# Ranking minibinder variants against a HeH/LEM domain-containing protein

The target was a HeH/LEM domain-containing protein.

Target sequence: MPKYTYQGEMGRISARTEAGPVVLPKGTEVELTEEQHEALVDHPVFAALEKSGELFVSEVKKAKSSGKGGKAAADATKAALEAQLATVKAKLTELNIEFGEDENIEDLQAKLDQAN

Starting minibinder: SNEVRALRRLARAIAYVPDAFEAEEESSPRSMYRTVLELARLMRRAQGIRGSRRVERFIDLFARFLVRNMSKGYSVEQWERLTDDLLERFLRSN

In silico complex, binder last:
């Protein structure tokens, strides 16, 4: 059964599906039924969160459960965030927009959005 | 125009934000408004839409509308119609 982990800005994210309600508390791995998973595949907000690196989906029943799984997921999240930061910083530099080296992704994205 | 078509794509996508958002019991209207704004901007970026002044004005309008009406229990289909109506009114004024 697929496992979902939400790590965005809210304390949780939810959806009402035909397969029942889904609630994903921040930082908590939640196992969904196959029907719930299928209902979320087309959900535009969940797709956007996955694309932005704020939502992780894994199919645990095809892989052995282990502590390394949690570490691997955390490493993938960090790598995705670092790639996103690098992309946003490169765009800001190309536009000659100043930014702090320690600014978070939200602040950098806001600067980029206002420039557009 | 390309921007009007982009706004229509955005409207279809952000209509799902109320379904994904659940206010915490202690959330203030200002806190909810800010969260909805960020989700709507996430949807804008996911759709590949530039953050123009006109697009940001529509996002602001939507976020205020959502906060006022989120307690009414509208279905996703109803939110889609309401958001389309809101966009059409916005386009007549902007």

All structures and binding outcomes here came from computation, and none was measured.

## Glu38→Arg

Glu38→Arg, in the binder's second helix, scored above the starting design and became the template for subsequent mutants. The glutamate had only grazed target Glu9, whereas arginine lay against it and formed salt bridges with both Glu9 and Glu54. A positive charge probably suited this acidic patch.

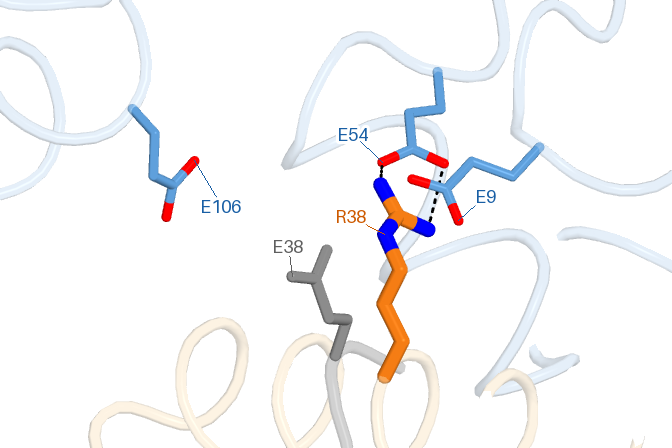
Glu38→Arg, with the old side chain in gray, the new one in orange, and target Glu9, Glu54 and Glu106 in blue. Throughout, dashed lines are the polar contacts of just the one model drawn; the text goes by what most predictions agree on, which may be fewer bonds.

## Arg34→Asp

In the same helix, Arg34→Asp was computed to be unfavorable and was dropped. Neither side chain made lasting contact with the target. Binder Leu42 lost its contact with target Ser52 while binder Tyr74 gained a backbone hydrogen bond to target Arg16, so the cost may have been indirect.

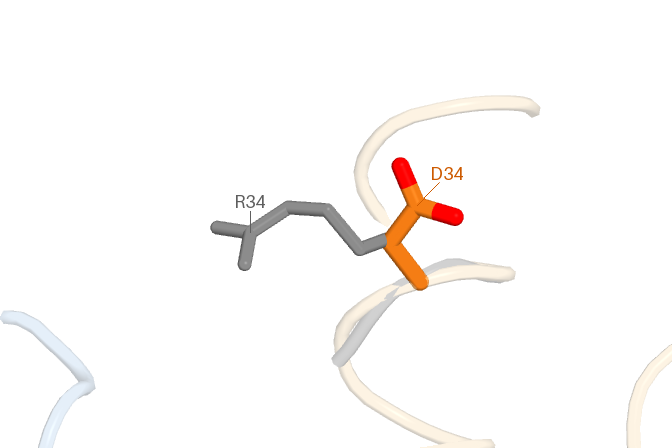
Arg34→Asp, with the old binder overlaid on the new pose and no target residue close enough to draw.

## Leu39→Phe

The Leu39→Phe mutant scored below the template. This second-helix leucine had rested on target Met10, and phenylalanine reached Ile13 and Val45 as well. However, binder Met43 came away from target Ala48, suggesting that the larger ring disturbed the neighboring fit.

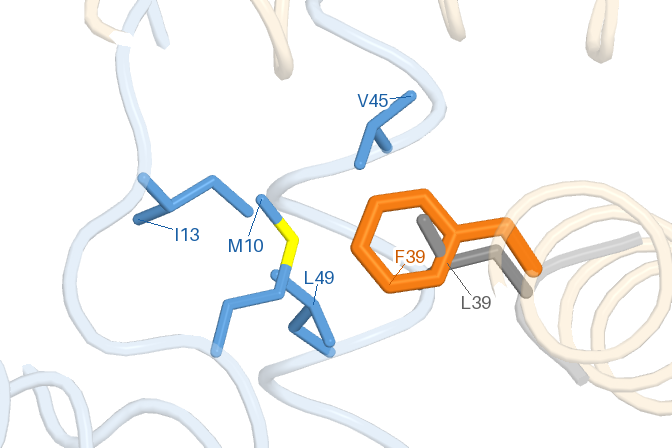
Leu39→Phe among target Met10, Ile13, Val45 and Leu49.

## Glu24→Lys

Glu24→Lys, in a binder loop, scored about level with the template, which stayed in place. Glutamate had only brushed target Met10, Gly11 and Arg12. Lysine put a like charge near that arginine at no apparent cost, perhaps because the position was peripheral.

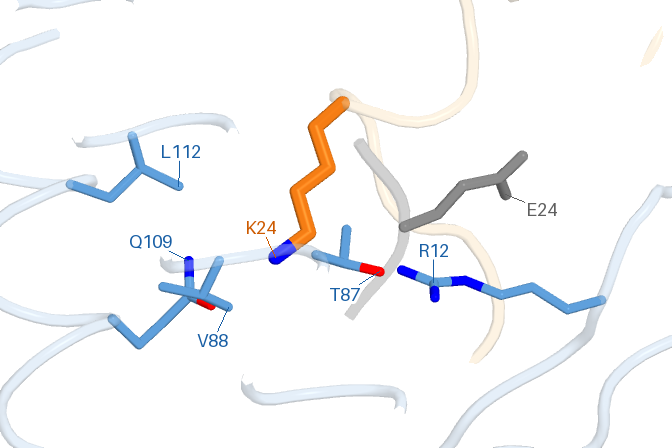
Glu24→Lys, with the old binder overlaid on the new pose and target residues including Arg12.

## Glu24→Asp

Shortening the same residue with Glu24→Asp made no real difference and was not kept. Aspartate gave up the glutamate's faint contacts, further suggesting that they contributed little.

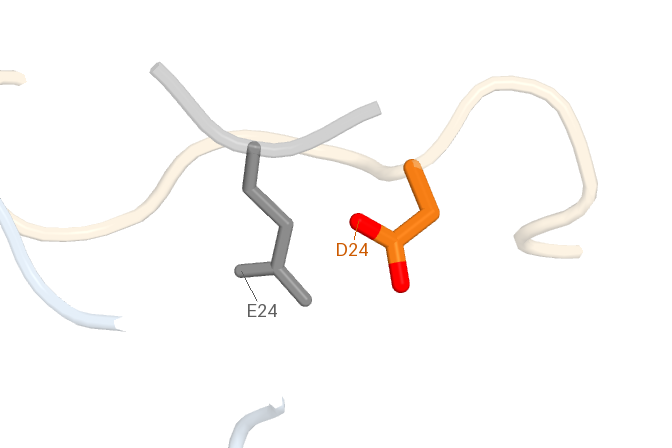
Glu24→Asp, with the old binder overlaid on the new pose and no target residue within drawing range.

## Val76→Leu

Val76→Leu, in the binder's fourth helix, was computed to be neutral, so valine stayed. Valine had no stable target contact, and leucine only skimmed target Arg16. Binder Ala23 and Glu24 picked up contacts with target Arg12, and Glu24 also with Met10, without a predicted benefit.

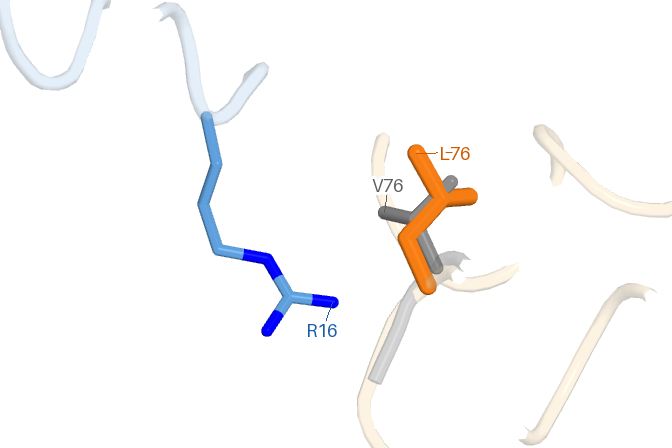
Val76→Leu near target Arg16.

## Ala20→Asn

The first-helix replacement Ala20→Asn scored below the template. Alanine had nestled against target Ile13 and Val45, its backbone hydrogen-bonded to that of Ser14. Asparagine bonded to Ser14 and still touched Val45, but lost Ile13. Binder Asp19 also left target Ala15, and binder Phe21 left target Met10. The site probably had little room for a larger polar group.

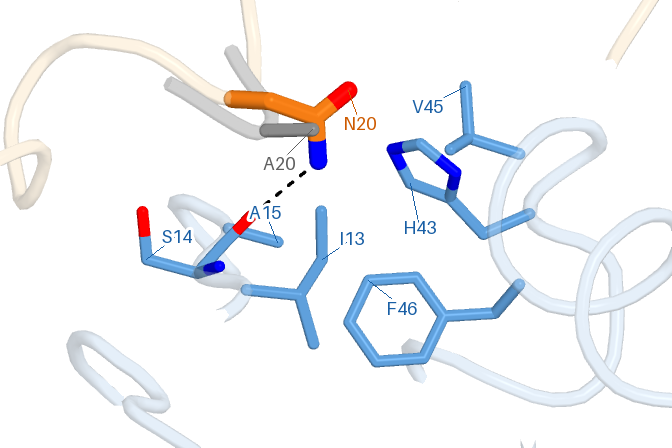
Ala20→Asn with target residues including Ile13, Ser14 and Val45.

## Val76→Asp

Val76→Asp was computed to be unfavorable. Like valine, aspartate held no contact with the target. Yet binder Tyr16 lost its packing on target His43, and binder Asp19 lost contacts with target Ala15 and the Arg16 backbone. Since leucine had been tolerated, the charge may have unsettled the binder locally, though no direct contact explained the result.

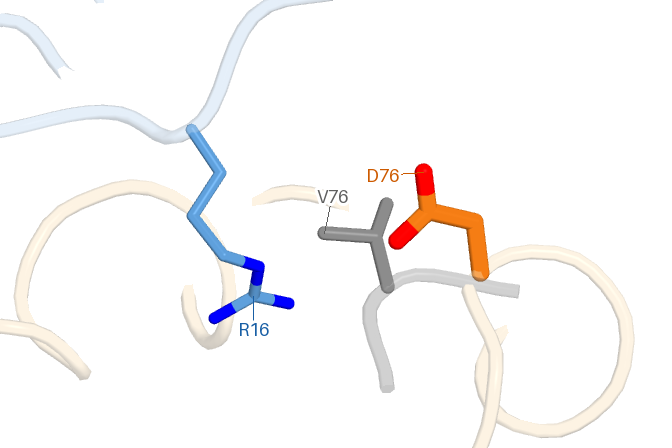
Val76→Asp shown with target Arg16.

## Tyr16→Glu

With Tyr16→Glu in its first helix, the binder scored below the template. Tyrosine had covered target His43 and Pro44, while glutamate retained only Pro44. Binder Asp19 also lost its hydrogen bond to His43, and binder Leu42 parted from target Ala48 and Leu49. The broad aromatic ring likely helped seat the binder.

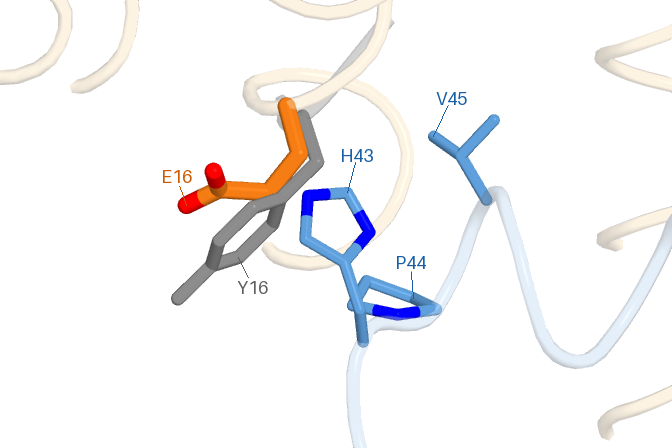
Tyr16→Glu beside target His43, Pro44 and Val45.

## Glu26→Phe

The loop replacement Glu26→Phe scored far above the template and was carried forward with Arg38. Glutamate had made no steady target contact, and phenylalanine merely grazed target Met10, which hardly explained so large a gain. Next door, binder Glu25 now lay against target Arg12 and formed a salt bridge with it, so the loop may have settled into a better position.

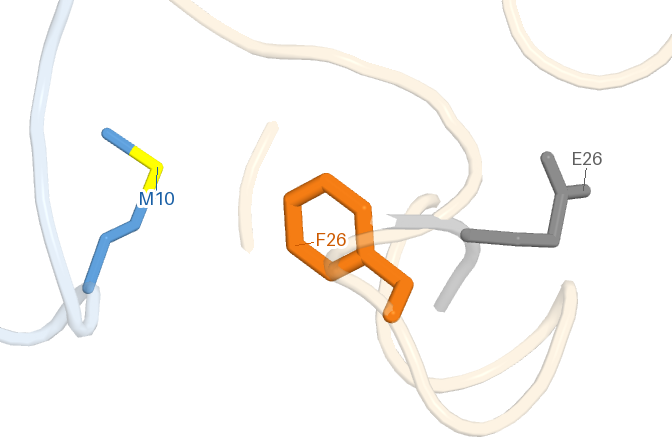
Glu26→Phe near target Met10, with the old binder overlaid on the new pose.

## Leu42→Ile

Leu42→Ile, in the second helix, roughly tied with the new template and was not adopted. Isoleucine kept leucine's contacts with target Ala48 and Leu49 but not Ser52, and binder Ala13 slipped off target Pro44. A similarly sized hydrophobic side chain seemed sufficient for this face of the target helix.

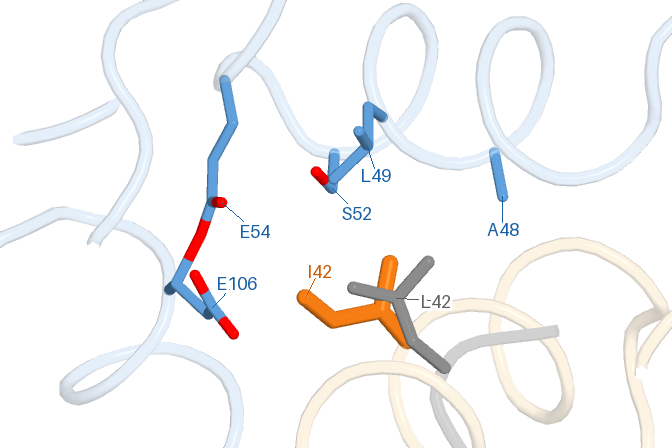
Leu42→Ile with target residues including Ala48, Leu49 and Ser52.

## Ala20→Gln

Ala20→Gln was computed to be strongly unfavorable. Glutamine preserved alanine's contacts with target Ile13, Ser14 and Val45 and added a hydrogen bond to the Ser14 backbone, but binder Asp19 lost its bond to target His43. As with asparagine, extra hydrogen bonding apparently could not pay for polar bulk in a tight space.

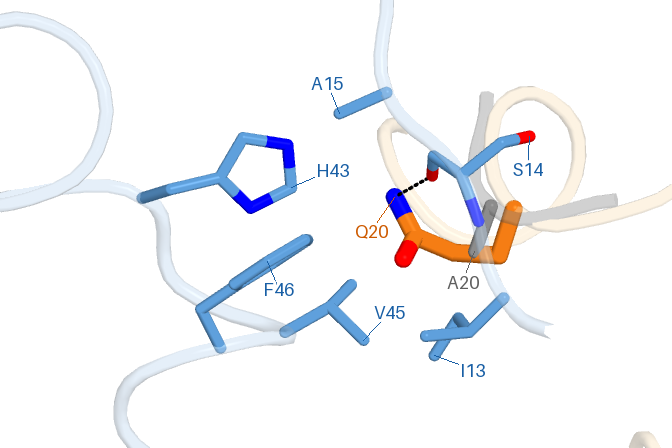
Ala20→Gln with target residues including Ile13, Ser14, His43 and Val45.

## Phe21→Arg

The loop mutant Phe21→Arg scored far below the template. Phenylalanine had leaned on target Met10. Arginine made a backbone hydrogen bond to target Ser14 but brought its charge close to target Arg16. The binder shifted, and its Ala20 lost its hydrogen bonds to Ser14. Charge repulsion plausibly contributed.

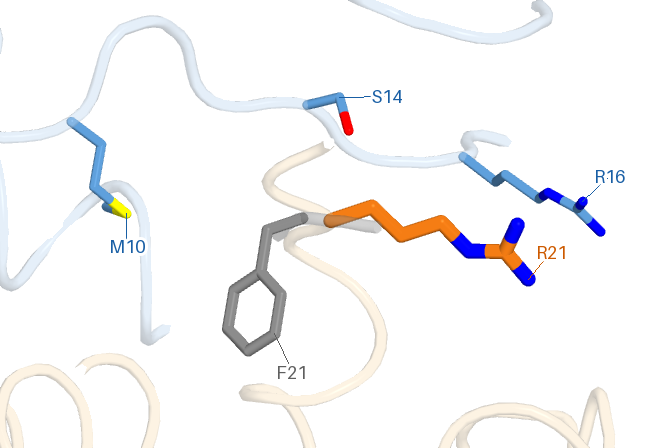
Phe21→Arg with target Met10, Ser14 and Arg16.

## Asp19→Tyr

In the first helix, Asp19→Tyr was computed to be highly unfavorable. Aspartate had touched target Ala15 and hydrogen-bonded to Ser14, His43 and the Arg16 backbone. Tyrosine instead lay against Arg16, with a backbone hydrogen bond to His43. The pose moved, separating binder Ala13, Tyr16 and Ala20 from target Pro44, His43 and Ile13, respectively. A bulky ring probably could not reproduce the short carboxylate's bonding geometry.

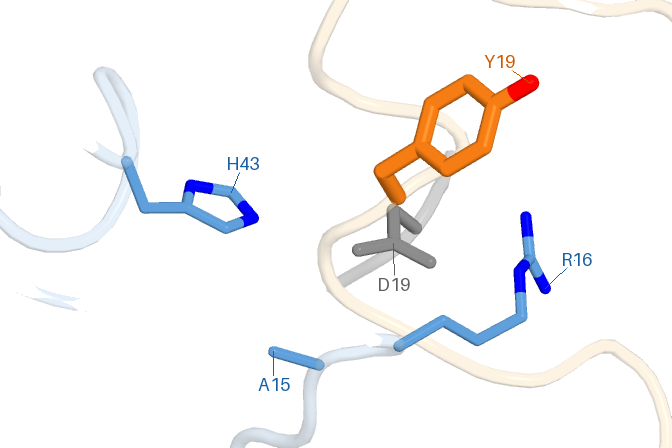
Asp19→Tyr beside target Ala15, Arg16 and His43.

## Leu42→Ser

Leu42→Ser scored far below the template. Where leucine had pressed against target Ala48, Leu49 and Ser52, serine scarcely reached Ala48 and Ser52. Binder Thr35 also left target Met10, and binder Ala46 lost its backbone hydrogen bond to target Lys51. Given that isoleucine was tolerated, the likely cause was lost hydrophobic bulk.

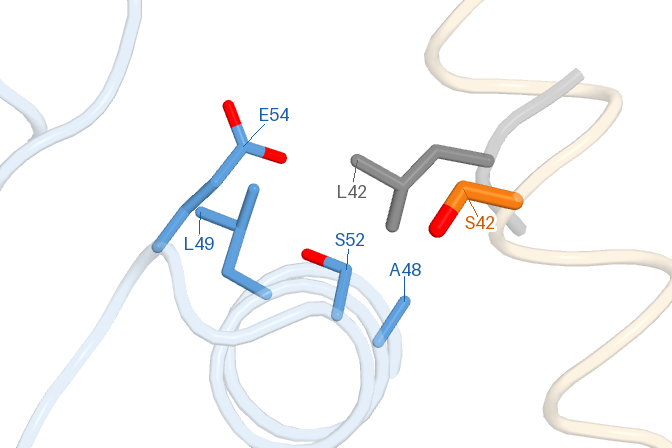
Leu42→Ser with target Ala48, Leu49, Ser52 and Glu54.

## Met43→Val

Met43→Val, in the second helix, was computed to be favorable and joined the template. Methionine had spanned target Pro44, Val45 and Ala48, while valine touched only Val45. Binder Ala20, Phe21 and Leu42 also lost packing on target Val45, Met10 and Ala48, respectively. These losses did not explain the gain, though a compact side chain may have been easier to accommodate.

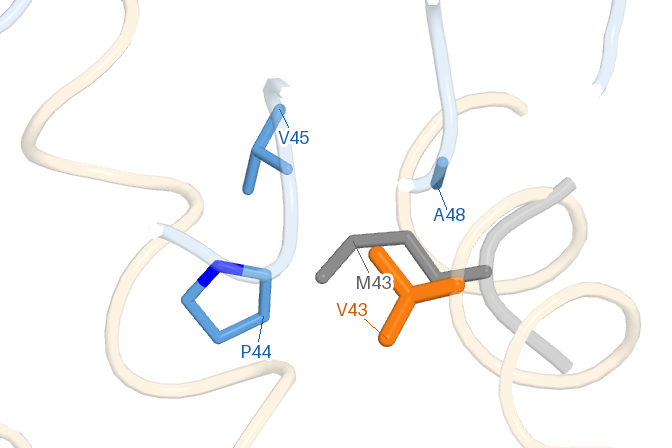
Met43→Val beside target Pro44, Val45 and Ala48.

## Glu26→Phe/Glu38→Arg/Met43→Val

The best design of the series combined Glu26→Phe/Glu38→Arg/Met43→Val. It scored far above the start, and its interface was predicted with confidence.

Final sequence: SNEVRALRRLARAIAYVPDAFEAEEFSSPRSMYRTVLRLARLVRRAQGIRGSRRVERFIDLFARFLVRNMSKGYSVEQWERLTDDLLERFLRSN

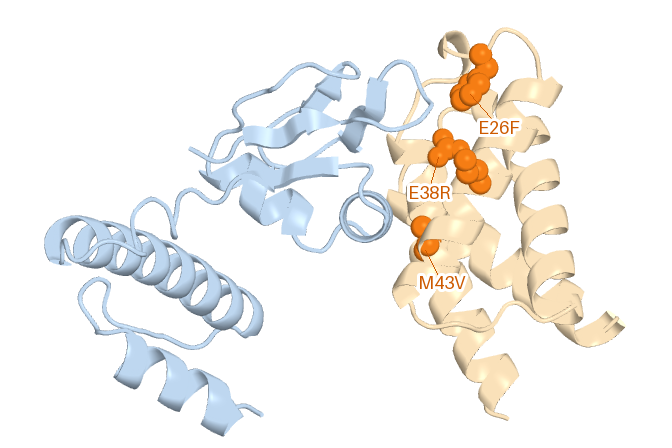
The final complex, with the target in pale blue, the binder in pale orange and the side chains of Glu26→Phe/Glu38→Arg/Met43→Val as orange spheres.

## What the predictions favored

Along the target's Arg12–Arg16 strand and nearby His43 and Pro44, the predictions favored an aromatic residue at binder position 16, a short hydrogen-bonding aspartate at 19 and a small alanine at 20. They also favored complementary charges, with binder Arg38 facing target Glu9 and Glu54, and binder Glu25 facing target Arg12.

Against the target helix, they favored leucine or isoleucine at binder position 42 and valine over methionine at 43. Near target Met10, they preferred leucine at binder position 39 and phenylalanine at 21 and 26. Positions 21, 26 and 42 mattered even though they were not among the final design's main contacts.

The replacements to avoid, by these predictions, were larger polar residues at binder position 20, aromatic bulk at 19 or 39, a positive charge at 21, a small polar residue at 42, and acidic residues at 16, 34 or 76.